# Mutating an antibody Fv against a muconolactone isomerase domain-containing protein

The target is a muconolactone isomerase domain-containing protein.

Target sequence: MQFLFAMRVKHDATPVTNEQRAMEVAYVKGKYAADTIRQVWTRADLPGACLLIEAADESAARATVEALPLMQAGKLEIQMFVPLLPYRGFGVAGQ

Starting heavy chain (HC) and light chain (LC), each numbered sequentially: VH: QVQLQESGPGLVKPSQTLSLTCSFSGFSLANEAIAPGWIRQPSGKGLEWLAYIFAEDLKAYNPSLKSRLTISKDTSKNQVSLKITSVTAADTAVYFCARTIRLIMDYWGQGTLVTVSS VL: DIQMTQSTSSLSASVGDRVTITCRASQRISNKLAWYQQKPGKAVKLLIYYASKLQSGVPSRFSGSGSGTDYTLTISSLQQEDFATYFCQQTVDFHTTFGQGTKLEIK

A model of the two together, with the target as the first chain:
Amino acid sequence: MQFLFAMRVKHDATPVTNEQRAMEVAYVKGKYAADTIRQVWTRADLPGACLLIEAADESAARATVEALPLMQAGKLEIQMFVPLLPYRGFGVAGQ
Amino acid sequence: QVQLQESGPGLVKPSQTLSLTCSFSGFSLANEAIAPGWIRQPSGKGLEWLAYIFAEDLKAYNPSLKSRLTISKDTSKNQVSLKITSVTAADTAVYFCARTIRLIMDYWGQGTLVTVSS
Amino acid sequence: DIQMTQSTSSLSASVGDRVTITCRASQRISNKLAWYQQKPGKAVKLLIYYASKLQSGVPSRFSGSGSGTDYTLTISSLQQEDFATYFCQQTVDFHTTFGQGTKLEIK
């Protein structure tokens, strides 16, 4: 099951350190290679990111996001959470 | 009932490797939002953070000790370990493990004393 | 790294007193501060996180306040079981640091 998260940088967040950034990149690369994080986007409207998460349920999806190094360092917050279903039109026979 | 229990050697000779284990119950280290860590306290002194271990085997170490520290996690045993190489008398302390979420240590073990003495 | 300073190493007080313990950071920490209680031979106990949020199961006589670099822990009416050492911790950086501790003793 897939889940869409919109994350934003918290208003009072202190600057991200090089160590924190390196840990975030390594975490995201690991989860991407495992198909847990299916896509990441930088937001164009405000500082933050969107993530597409593959998980068994909402609890597992939220745990994946909570474990982000920048979430653990208190830099990010969840602004929006949307559980998703597959687009049924793609399941037409003969495709 | 969250419980943390440290296990250590009690006495270690100088230049040897100090090995510690923390066993957790009442929660699972498979929860990737939990970053267990180690803290020590020399007699009559303050607390010194040593290491955290995060999801994806990511680790953070106290910079002054980094070259001598190794933290590891065994999720199947619900355990975290710490090794300190080349110990001296300065490494004599009570060693604590802690459960950490967002760098806040919400549960601690009771601590285990390790003495470095010839 | 961020240094945390507790300028008072010990305090004497009586049951029923109002006690304030202070902690100062070497730079602004955006309320990313925790308070802990330590008694000999016991597990360290989290009291306050994010400067002012009370941990579940902690008595309401404990409170935290402050901003910027200056933070306080207050015990509004000291109880017998509150005689202990108190530590602050900054939780801004993965390289977390603690204050030196303030020991609260019976007068």
């Amino acid at each position: 099951m897939q889940f869409l998260f919109a994350m934003r940088v918290k208003h009072d967040a202190t600057p991200v350190t090089n160590e924190q950034r390196a840990m975030e990149v390594a975490y995201v690369k690991g989860k991407y290679a495992a198909d847990t994080i299916r896509q990441v986007w930088t937001r164009a409207d405000l500082p933050g990111a969107c993530l597409l998460i593959e998980a068994a349920d909402e609890s597992a999806a939220r745990a994946t996001v909570e474990a982000l190094p920048l979430m653990q360092a208190g830099k990010l917050e969840i602004q929006m959470f949307v559980p998703l279903l597959p687009y049924r039109g793609f399941g037409v026979a003969g495709q | 009932q969250v419980q943390l229990q440290e296990s250590g050697p009690g006495l270690v000779k100088p230049s040897q490797t100090l090995s510690l284990t923390c066993s957790f119950s009442g929660f699972s280290l498979a929860n990737e939002a939990i970053a267990p860590g180690w803290i020590r306290q020399p007699s009559g002194k303050g607390l010194e953070w040593l290491a955290y271990i995060f999801a994806e085997d990511l680790k953070a170490y106290n910079p002054s000790l980094k070259s001598r520290l190794t933290i590891s996690k065994d999720t199947s045993k619900n355990q975290v370990s710490l090794k300190i190489t080349s110990v001296t008398a300065a490494d004599t302390a009570v060693y604590f493990c802690a459960r950490t979420i967002r760098l806040i240590m919400d549960y601690w073990g009771q601590g285990t004393l390790v003495t470095v003495s010839s | 790294d961020i240094q945390m300073t507790q300028s008072t190493s010990s305090l004497s007080a009586s049951v029923g007193d109002r006690v304030t313990i202070t902690c100062r950071a070497s730079q602004r920490i955006s309320n990313k501060l925790a308070w802990y209680q330590q008694k000999p031979g016991k597990a360290v106990k989290l009291l306050i996180y994010y400067a002012s949020k009370l941990q579940s199961g902690v008595p309401s006589r404990f409170s935290g306040s402050g901003s910027g670099t200056d933070y306080t822990l207050t015990i509004s009416s000291l109880q017998q079981e509150d005689f202990a050492t108190y530590f602050c911790q900054q939780t801004v950086d993965f390289h977390t640091t603690f204050g030196q501790g303030t020991k609260l003793e019976i007068k």

Every structure and every effect on binding described here is computed, not measured.

## 1. HC Leu58Val and LC Phe94Asn

Could HC Leu58Val together with LC Phe94Asn weaken the interaction with the target?

Result: Yes, it is predicted to be far weaker, and the starting design remains the running best.

HC Leu58, in CDR-H2, lies against target Met23 and Tyr27, while LC Phe94, in CDR-L3, meets target Gln20, Met23, Pro69 and Ala73. The variant cannot be placed reliably on the target, so its contacts are unknown. Lost hydrophobic surface is a plausible cause, but neither mutation can be blamed individually.

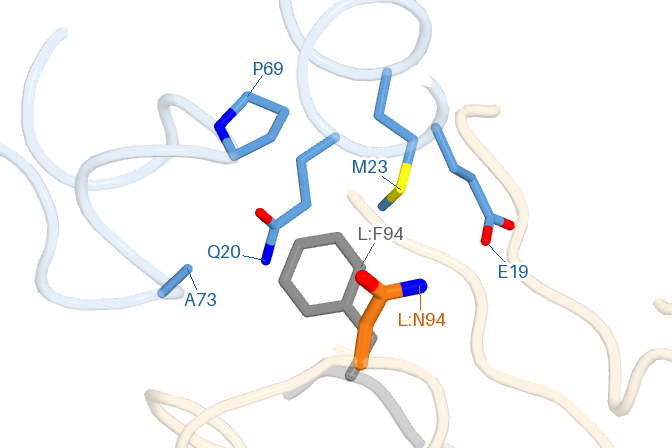
LC Phe94Asn, with the old side chain in gray, the new one in orange, and target Glu19, Gln20, Met23, Pro69 and Ala73 in blue. Throughout, dashed lines are the polar contacts of just the one model drawn; the text follows the consensus of the predictions, so the two can differ.

## 2. HC Glu56Leu

Does HC Glu56Leu make this antibody a weaker binder?

Result: Not weaker; it is predicted to be stronger, in fact, and becomes the running best.

In CDR-H2, HC Glu56 rests against target Tyr27, Gly30 and Lys31 and forms a salt bridge with that lysine. Leucine gives up the bridge but keeps the same neighbours. This suggests that the tyrosine ring and the lysine's hydrocarbon stem favor a nonpolar partner, which costs less to remove from water.

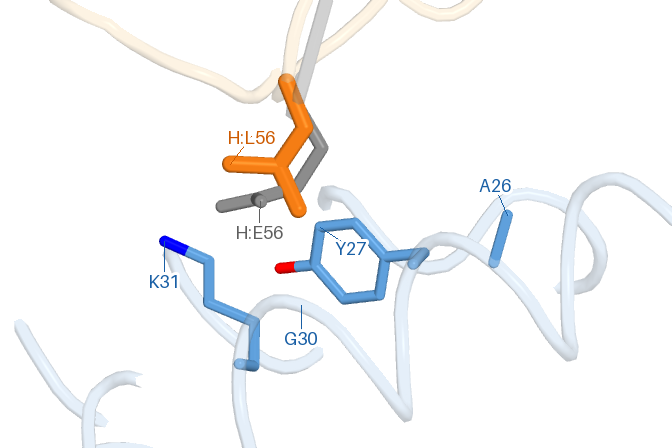
HC Glu56Leu beside target Ala26, Tyr27, Gly30 and Lys31.

## 3. HC Ala55Ile

Is HC Ala55Ile harmful or helpful to the complex?

Result: Very harmful, according to the prediction. The running best keeps alanine.

HC Ala55, also in CDR-H2, sits against target Tyr27. With isoleucine there, no dependable binding arrangement emerges. The site may have room for a methyl group but not for a larger, branched side chain.

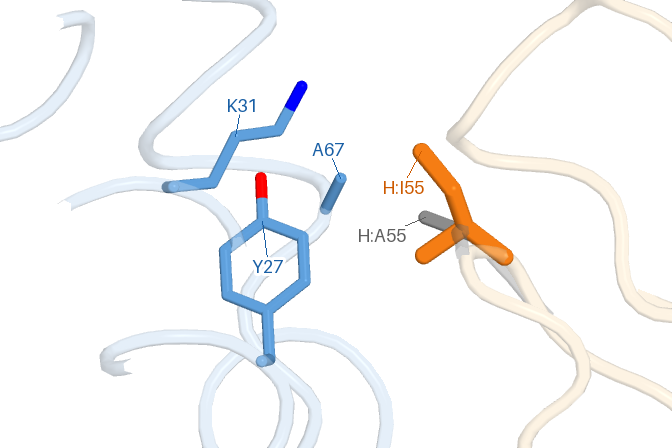
HC Ala55Ile with target Tyr27, Lys31 and Ala67.

## 4. HC Ala35Glu and HC Ile101Met

Do HC Ala35Glu and HC Ile101Met make this antibody a better binder?

Result: No, a far worse one in the prediction, and neither is kept.

HC Ala35 in CDR-H1 and HC Ile101 in CDR-H3 both only graze target Gln72. Glutamate makes fuller contact with it, while methionine stays marginal. Burying an unpaired charge could be costly, but the methionine might also disturb its loop, and the effects cannot be separated.

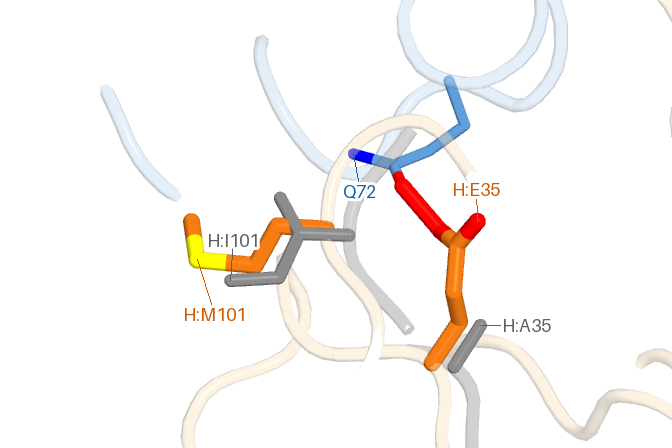
HC Ala35Glu and HC Ile101Met near target Gln72.

## 5. HC Glu32Ala and HC Phe54Ser

What is the verdict on HC Glu32Ala with HC Phe54Ser?

Result: Unfavorable, with much weaker predicted binding. The running best stands.

HC Glu32, in CDR-H1, forms a salt bridge with target Lys31, and HC Phe54, in CDR-H2, leans on target Met23 and Gln72. The variant yields no trustworthy structure of the complex. It lacks both the charge and the aromatic ring, and either loss could matter.

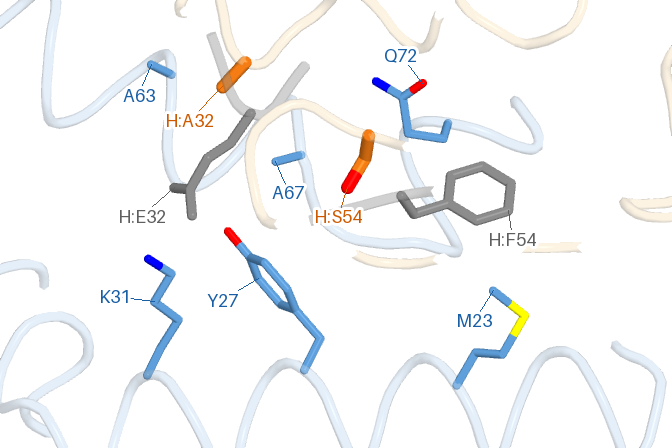
HC Glu32Ala and HC Phe54Ser among target residues including Met23, Tyr27, Lys31 and Gln72.

## 6. HC Phe54Trp

Will the target be bound less tightly after HC Phe54Trp?

Result: Yes, less tightly as modelled, so phenylalanine stays.

Tryptophan retains the contact with target Met23 but loses the one with target Gln72. Elsewhere, HC Leu58 leaves target Met23, and LC Asp93 comes near the like-charged target Glu19. The larger ring probably fits less well and shifts its surroundings.

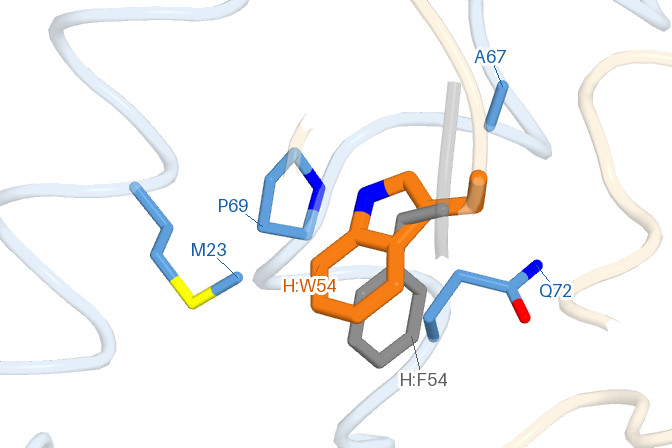
HC Phe54Trp with target Met23, Ala67, Pro69 and Gln72.

## 7. HC Ala35Ile

Could HC Ala35Ile weaken the interaction with the target?

Result: Unlikely; it is expected to strengthen it, and the mutation joins the running best.

Where alanine hardly reaches target Gln72, isoleucine settles against it. HC Leu58 also trades target Met23 for target Ala26. The larger nonpolar side chain seems to fill spare room. Glutamate reaches the same glutamine in variant 4, hinting that chemistry matters as well as reach, although that variant carries a second mutation.

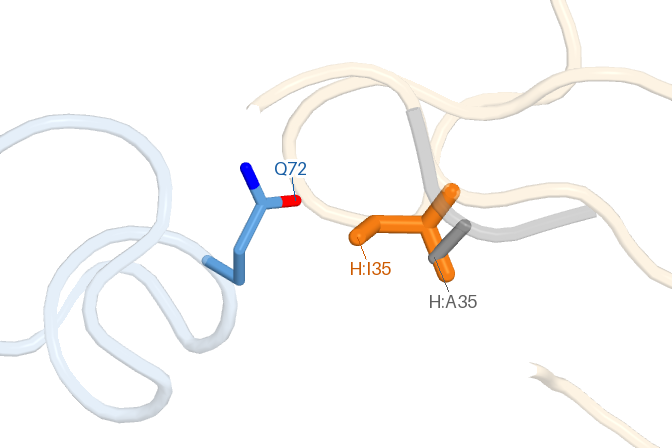
HC Ala35Ile beside target Gln72.

## 8. HC Lys59Arg

Does HC Lys59Arg leave the antibody a weaker binder?

Result: Not weaker, just about equivalent in the prediction. The running best keeps lysine.

At this CDR-H2 position, both residues make only glancing contact with target Met23. The mutation preserves the positive charge and apparently changes little that the target encounters.

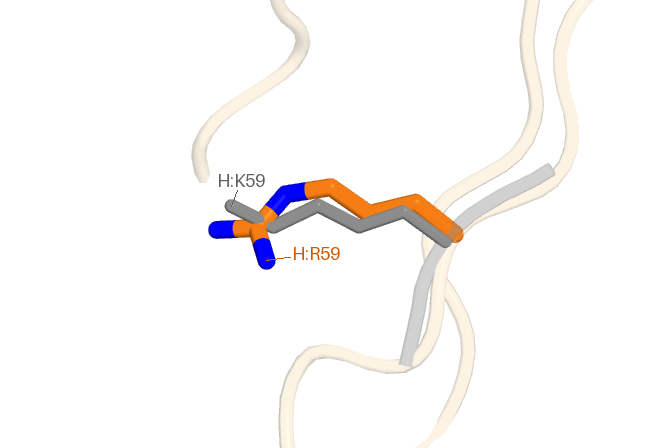
HC Lys59Arg, with no target residue close enough to be drawn.

## 9. HC Leu56Asn

Is HC Leu56Asn harmful or helpful to the complex?

Result: Harmful to predicted binding, so leucine is retained.

HC Leu56 spans target Tyr27, Gly30 and Lys31. Asparagine still touches the tyrosine and adds a hydrogen bond to its backbone, but no longer covers the glycine or lysine. As in variant 2, nonpolar coverage of this helix appears to be worth more than a polar interaction.

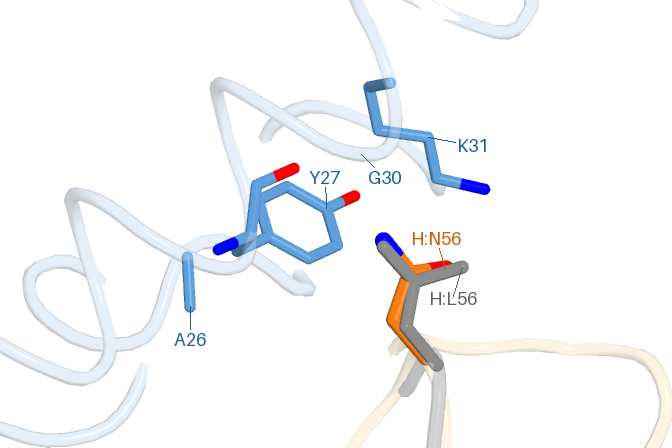
HC Leu56Asn with target Ala26, Tyr27, Gly30 and Lys31.

## 10. HC Leu56Ile and LC His95Phe

Do HC Leu56Ile and LC His95Phe produce a better binder?

Result: No, a worse one as computed, and the running best is unchanged.

Isoleucine, which branches nearer the backbone than leucine, keeps target Tyr27 but loses target Gly30 and Lys31. In CDR-L3, LC His95 hydrogen-bonds to target Glu19, whereas phenylalanine finds no consistent partner. Either loss could explain the decline. It comes despite gains elsewhere: HC Leu58 touches target Met23, and LC Asp93 forms a hydrogen bond with target Gln20 and a salt bridge with target Lys75.

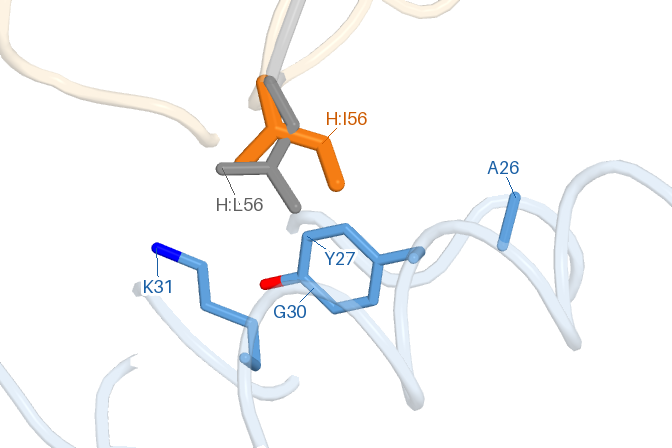
HC Leu56Ile beside target Ala26, Tyr27, Gly30 and Lys31.

## 11. LC Val92Thr

What is the verdict on LC Val92Thr?

Result: Neutral. Predicted binding is about the same, and the mutation is not carried forward.

LC Val92, in CDR-L3, rests on target Thr14. Threonine, similar in shape but polar, exchanges that contact for a backbone hydrogen bond to target Lys75, while LC Ser30 moves against target Asp12. The gains and the loss may roughly cancel.

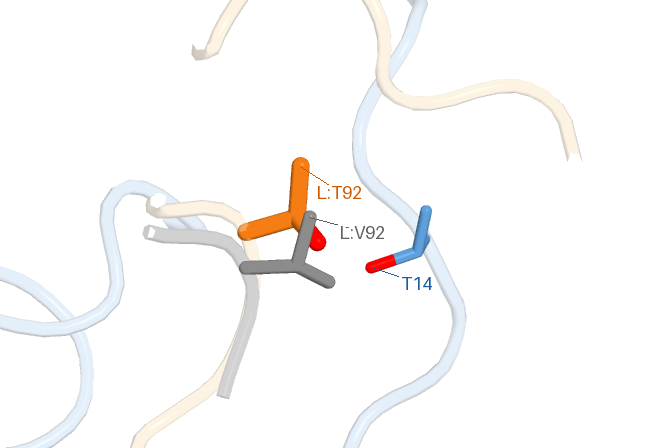
LC Val92Thr near target Thr14.

## 12. LC Asp93His

Will the target be bound less tightly after LC Asp93His?

Result: No, about equally tightly in the prediction. Aspartate stays in the running best.

LC Asp93, in CDR-L3, only brushes target Thr17 and Gln20; histidine sits more firmly against the threonine. HC Leu58 gains contact with target Met23, LC Lys32 with target Gly74, and the LC Val92 backbone hydrogen-bonds to target Gln20. However, LC Phe94 loses target Ala73, and LC His95 loses its hydrogen bond to target Glu19. The interface seems to rearrange without net benefit.

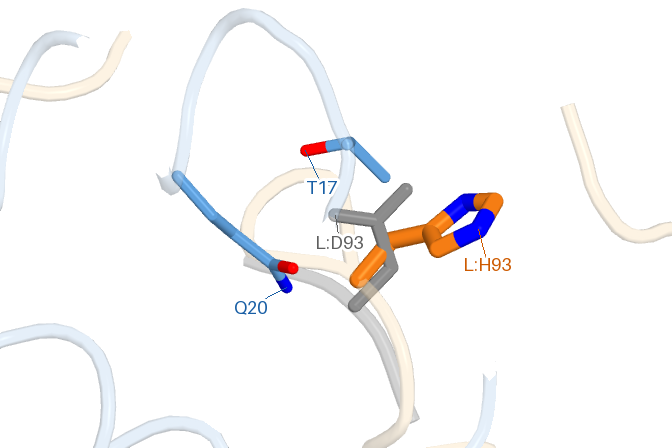
LC Asp93His with target Thr17 and Gln20.

## 13. HC Ala60Val and LC Val92Asp

Could HC Ala60Val with LC Val92Asp weaken the interaction?

Result: Unlikely; the pair is predicted to strengthen it, and both enter the running best.

In CDR-H2, HC Ala60 scarcely reaches target Glu19, whereas valine lies against target Met23. LC Asp92 keeps the contact with target Thr14 and adds a hydrogen bond to it, a backbone hydrogen bond to target Gln20 and a salt bridge with target Lys75. LC Lys32 also closes on target Gly74. Both the hydrophobic contact and the charge pair, which threonine cannot offer in variant 11, are plausible contributors, but neither mutation is tested alone.

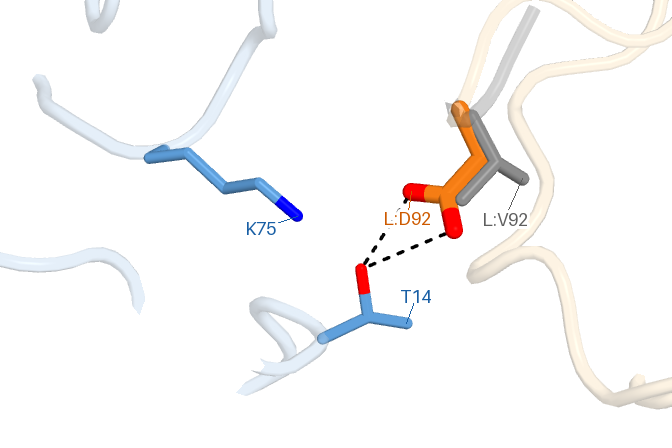
LC Val92Asp with target Thr14 and Lys75.

## 14. HC Ile35Val

Does HC Ile35Val make this antibody a weaker binder?

Result: Not weaker, just comparable in computed binding. The running best keeps isoleucine.

Both side chains sit against target Gln72. Valine is one carbon smaller, yet apparently large enough to fill the space that alanine leaves open.

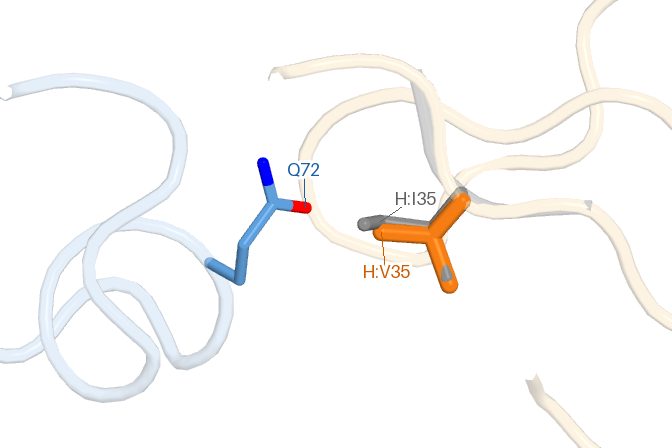
HC Ile35Val beside target Gln72.

## 15. LC Arg28Gln

Is LC Arg28Gln harmful or helpful to the complex?

Result: Neither; it is predicted to be roughly neutral, and arginine stays.

LC Arg28, in CDR-L1, hydrogen-bonds to the backbone of target Asp12, while glutamine merely skims target Thr14. LC Lys32 also loses its hydrogen bonds to the backbone of target Ala73 and Gly74. The contacts do not explain why these losses cost so little.

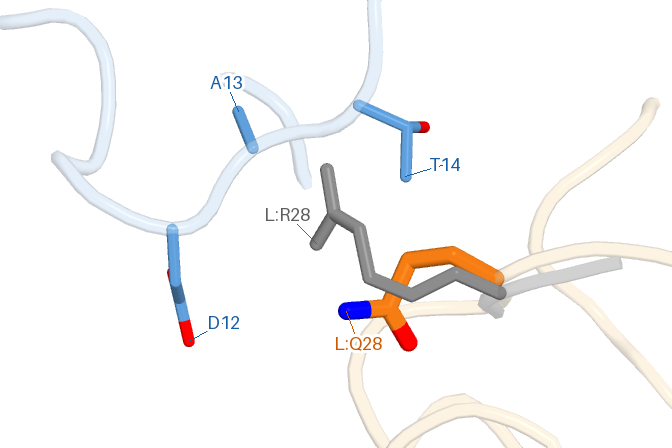
LC Arg28Gln near target Asp12, Ala13 and Thr14.

## 16. HC Glu32Asp

Does HC Glu32Asp make this antibody a better binder?

Result: No, its predicted binding is much the same, so glutamate remains.

Aspartate is shorter but preserves the salt bridge with target Lys31. Either acidic side chain seems adequate, perhaps because the flexible lysine can adjust its reach.

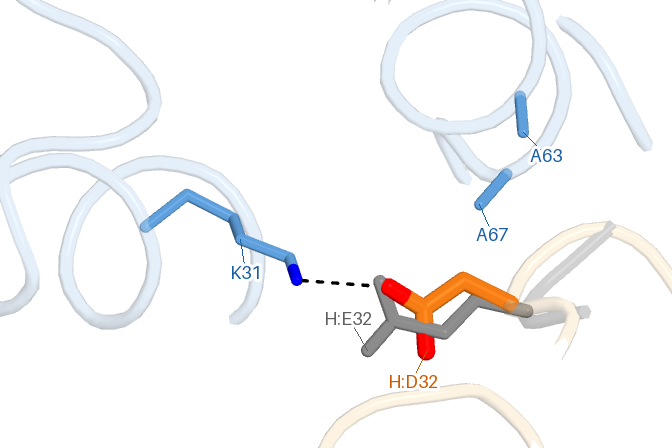
HC Glu32Asp with target Lys31, Ala63 and Ala67.

## The overall best design

Variant 13 is the overall best, carrying HC Ala35Ile, HC Glu56Leu, HC Ala60Val and LC Val92Asp. It is predicted to bind far better than the starting design, and its interface is modelled with confidence.

Final sequences: VH: QVQLQESGPGLVKPSQTLSLTCSFSGFSLANEAIIPGWIRQPSGKGLEWLAYIFALDLKVYNPSLKSRLTISKDTSKNQVSLKITSVTAADTAVYFCARTIRLIMDYWGQGTLVTVSS VL: DIQMTQSTSSLSASVGDRVTITCRASQRISNKLAWYQQKPGKAVKLLIYYASKLQSGVPSRFSGSGSGTDYTLTISSLQQEDFATYFCQQTDDFHTTFGQGTKLEIK

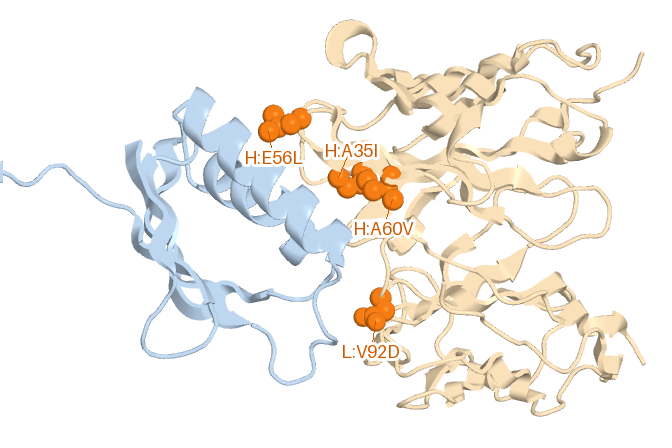
The whole final complex, with the target in pale blue, the binder in pale orange and the side chains that differ from the start as orange spheres.

## What this target wants from a binder

The predictions favor well-fitted nonpolar side chains along the target helix bearing Met23, Tyr27 and Lys31. HC Phe54, HC Ala55, HC Leu56, HC Leu58 and HC Val60 cover this surface, with LC Phe94 extending to target Pro69 and Ala73. Beside target Gln72, HC position 35 suits isoleucine or valine. Single mutations support the choices at HC positions 35, 54, 55 and 56; the others rest on contacts and paired mutations.

Around this core, the favored design places an acidic residue at HC position 32 opposite target Lys31, LC Asp92 by target Thr14 and Lys75, and LC His95 at target Glu19. HC Ala33 and HC Arg102 engage target Glu66 and Gln72, though neither is varied.

The predictions argue against extra bulk at HC positions 54 and 55, and against glutamate or asparagine at HC position 56. Paired mutations also suggest caution about removing the rings of HC Phe54 or LC Phe94, placing a negative charge at HC position 35, or putting isoleucine at HC position 56 with phenylalanine at LC position 95. A new hydrogen bond or salt bridge is no assurance of better predicted binding when it comes at the expense of nonpolar fit.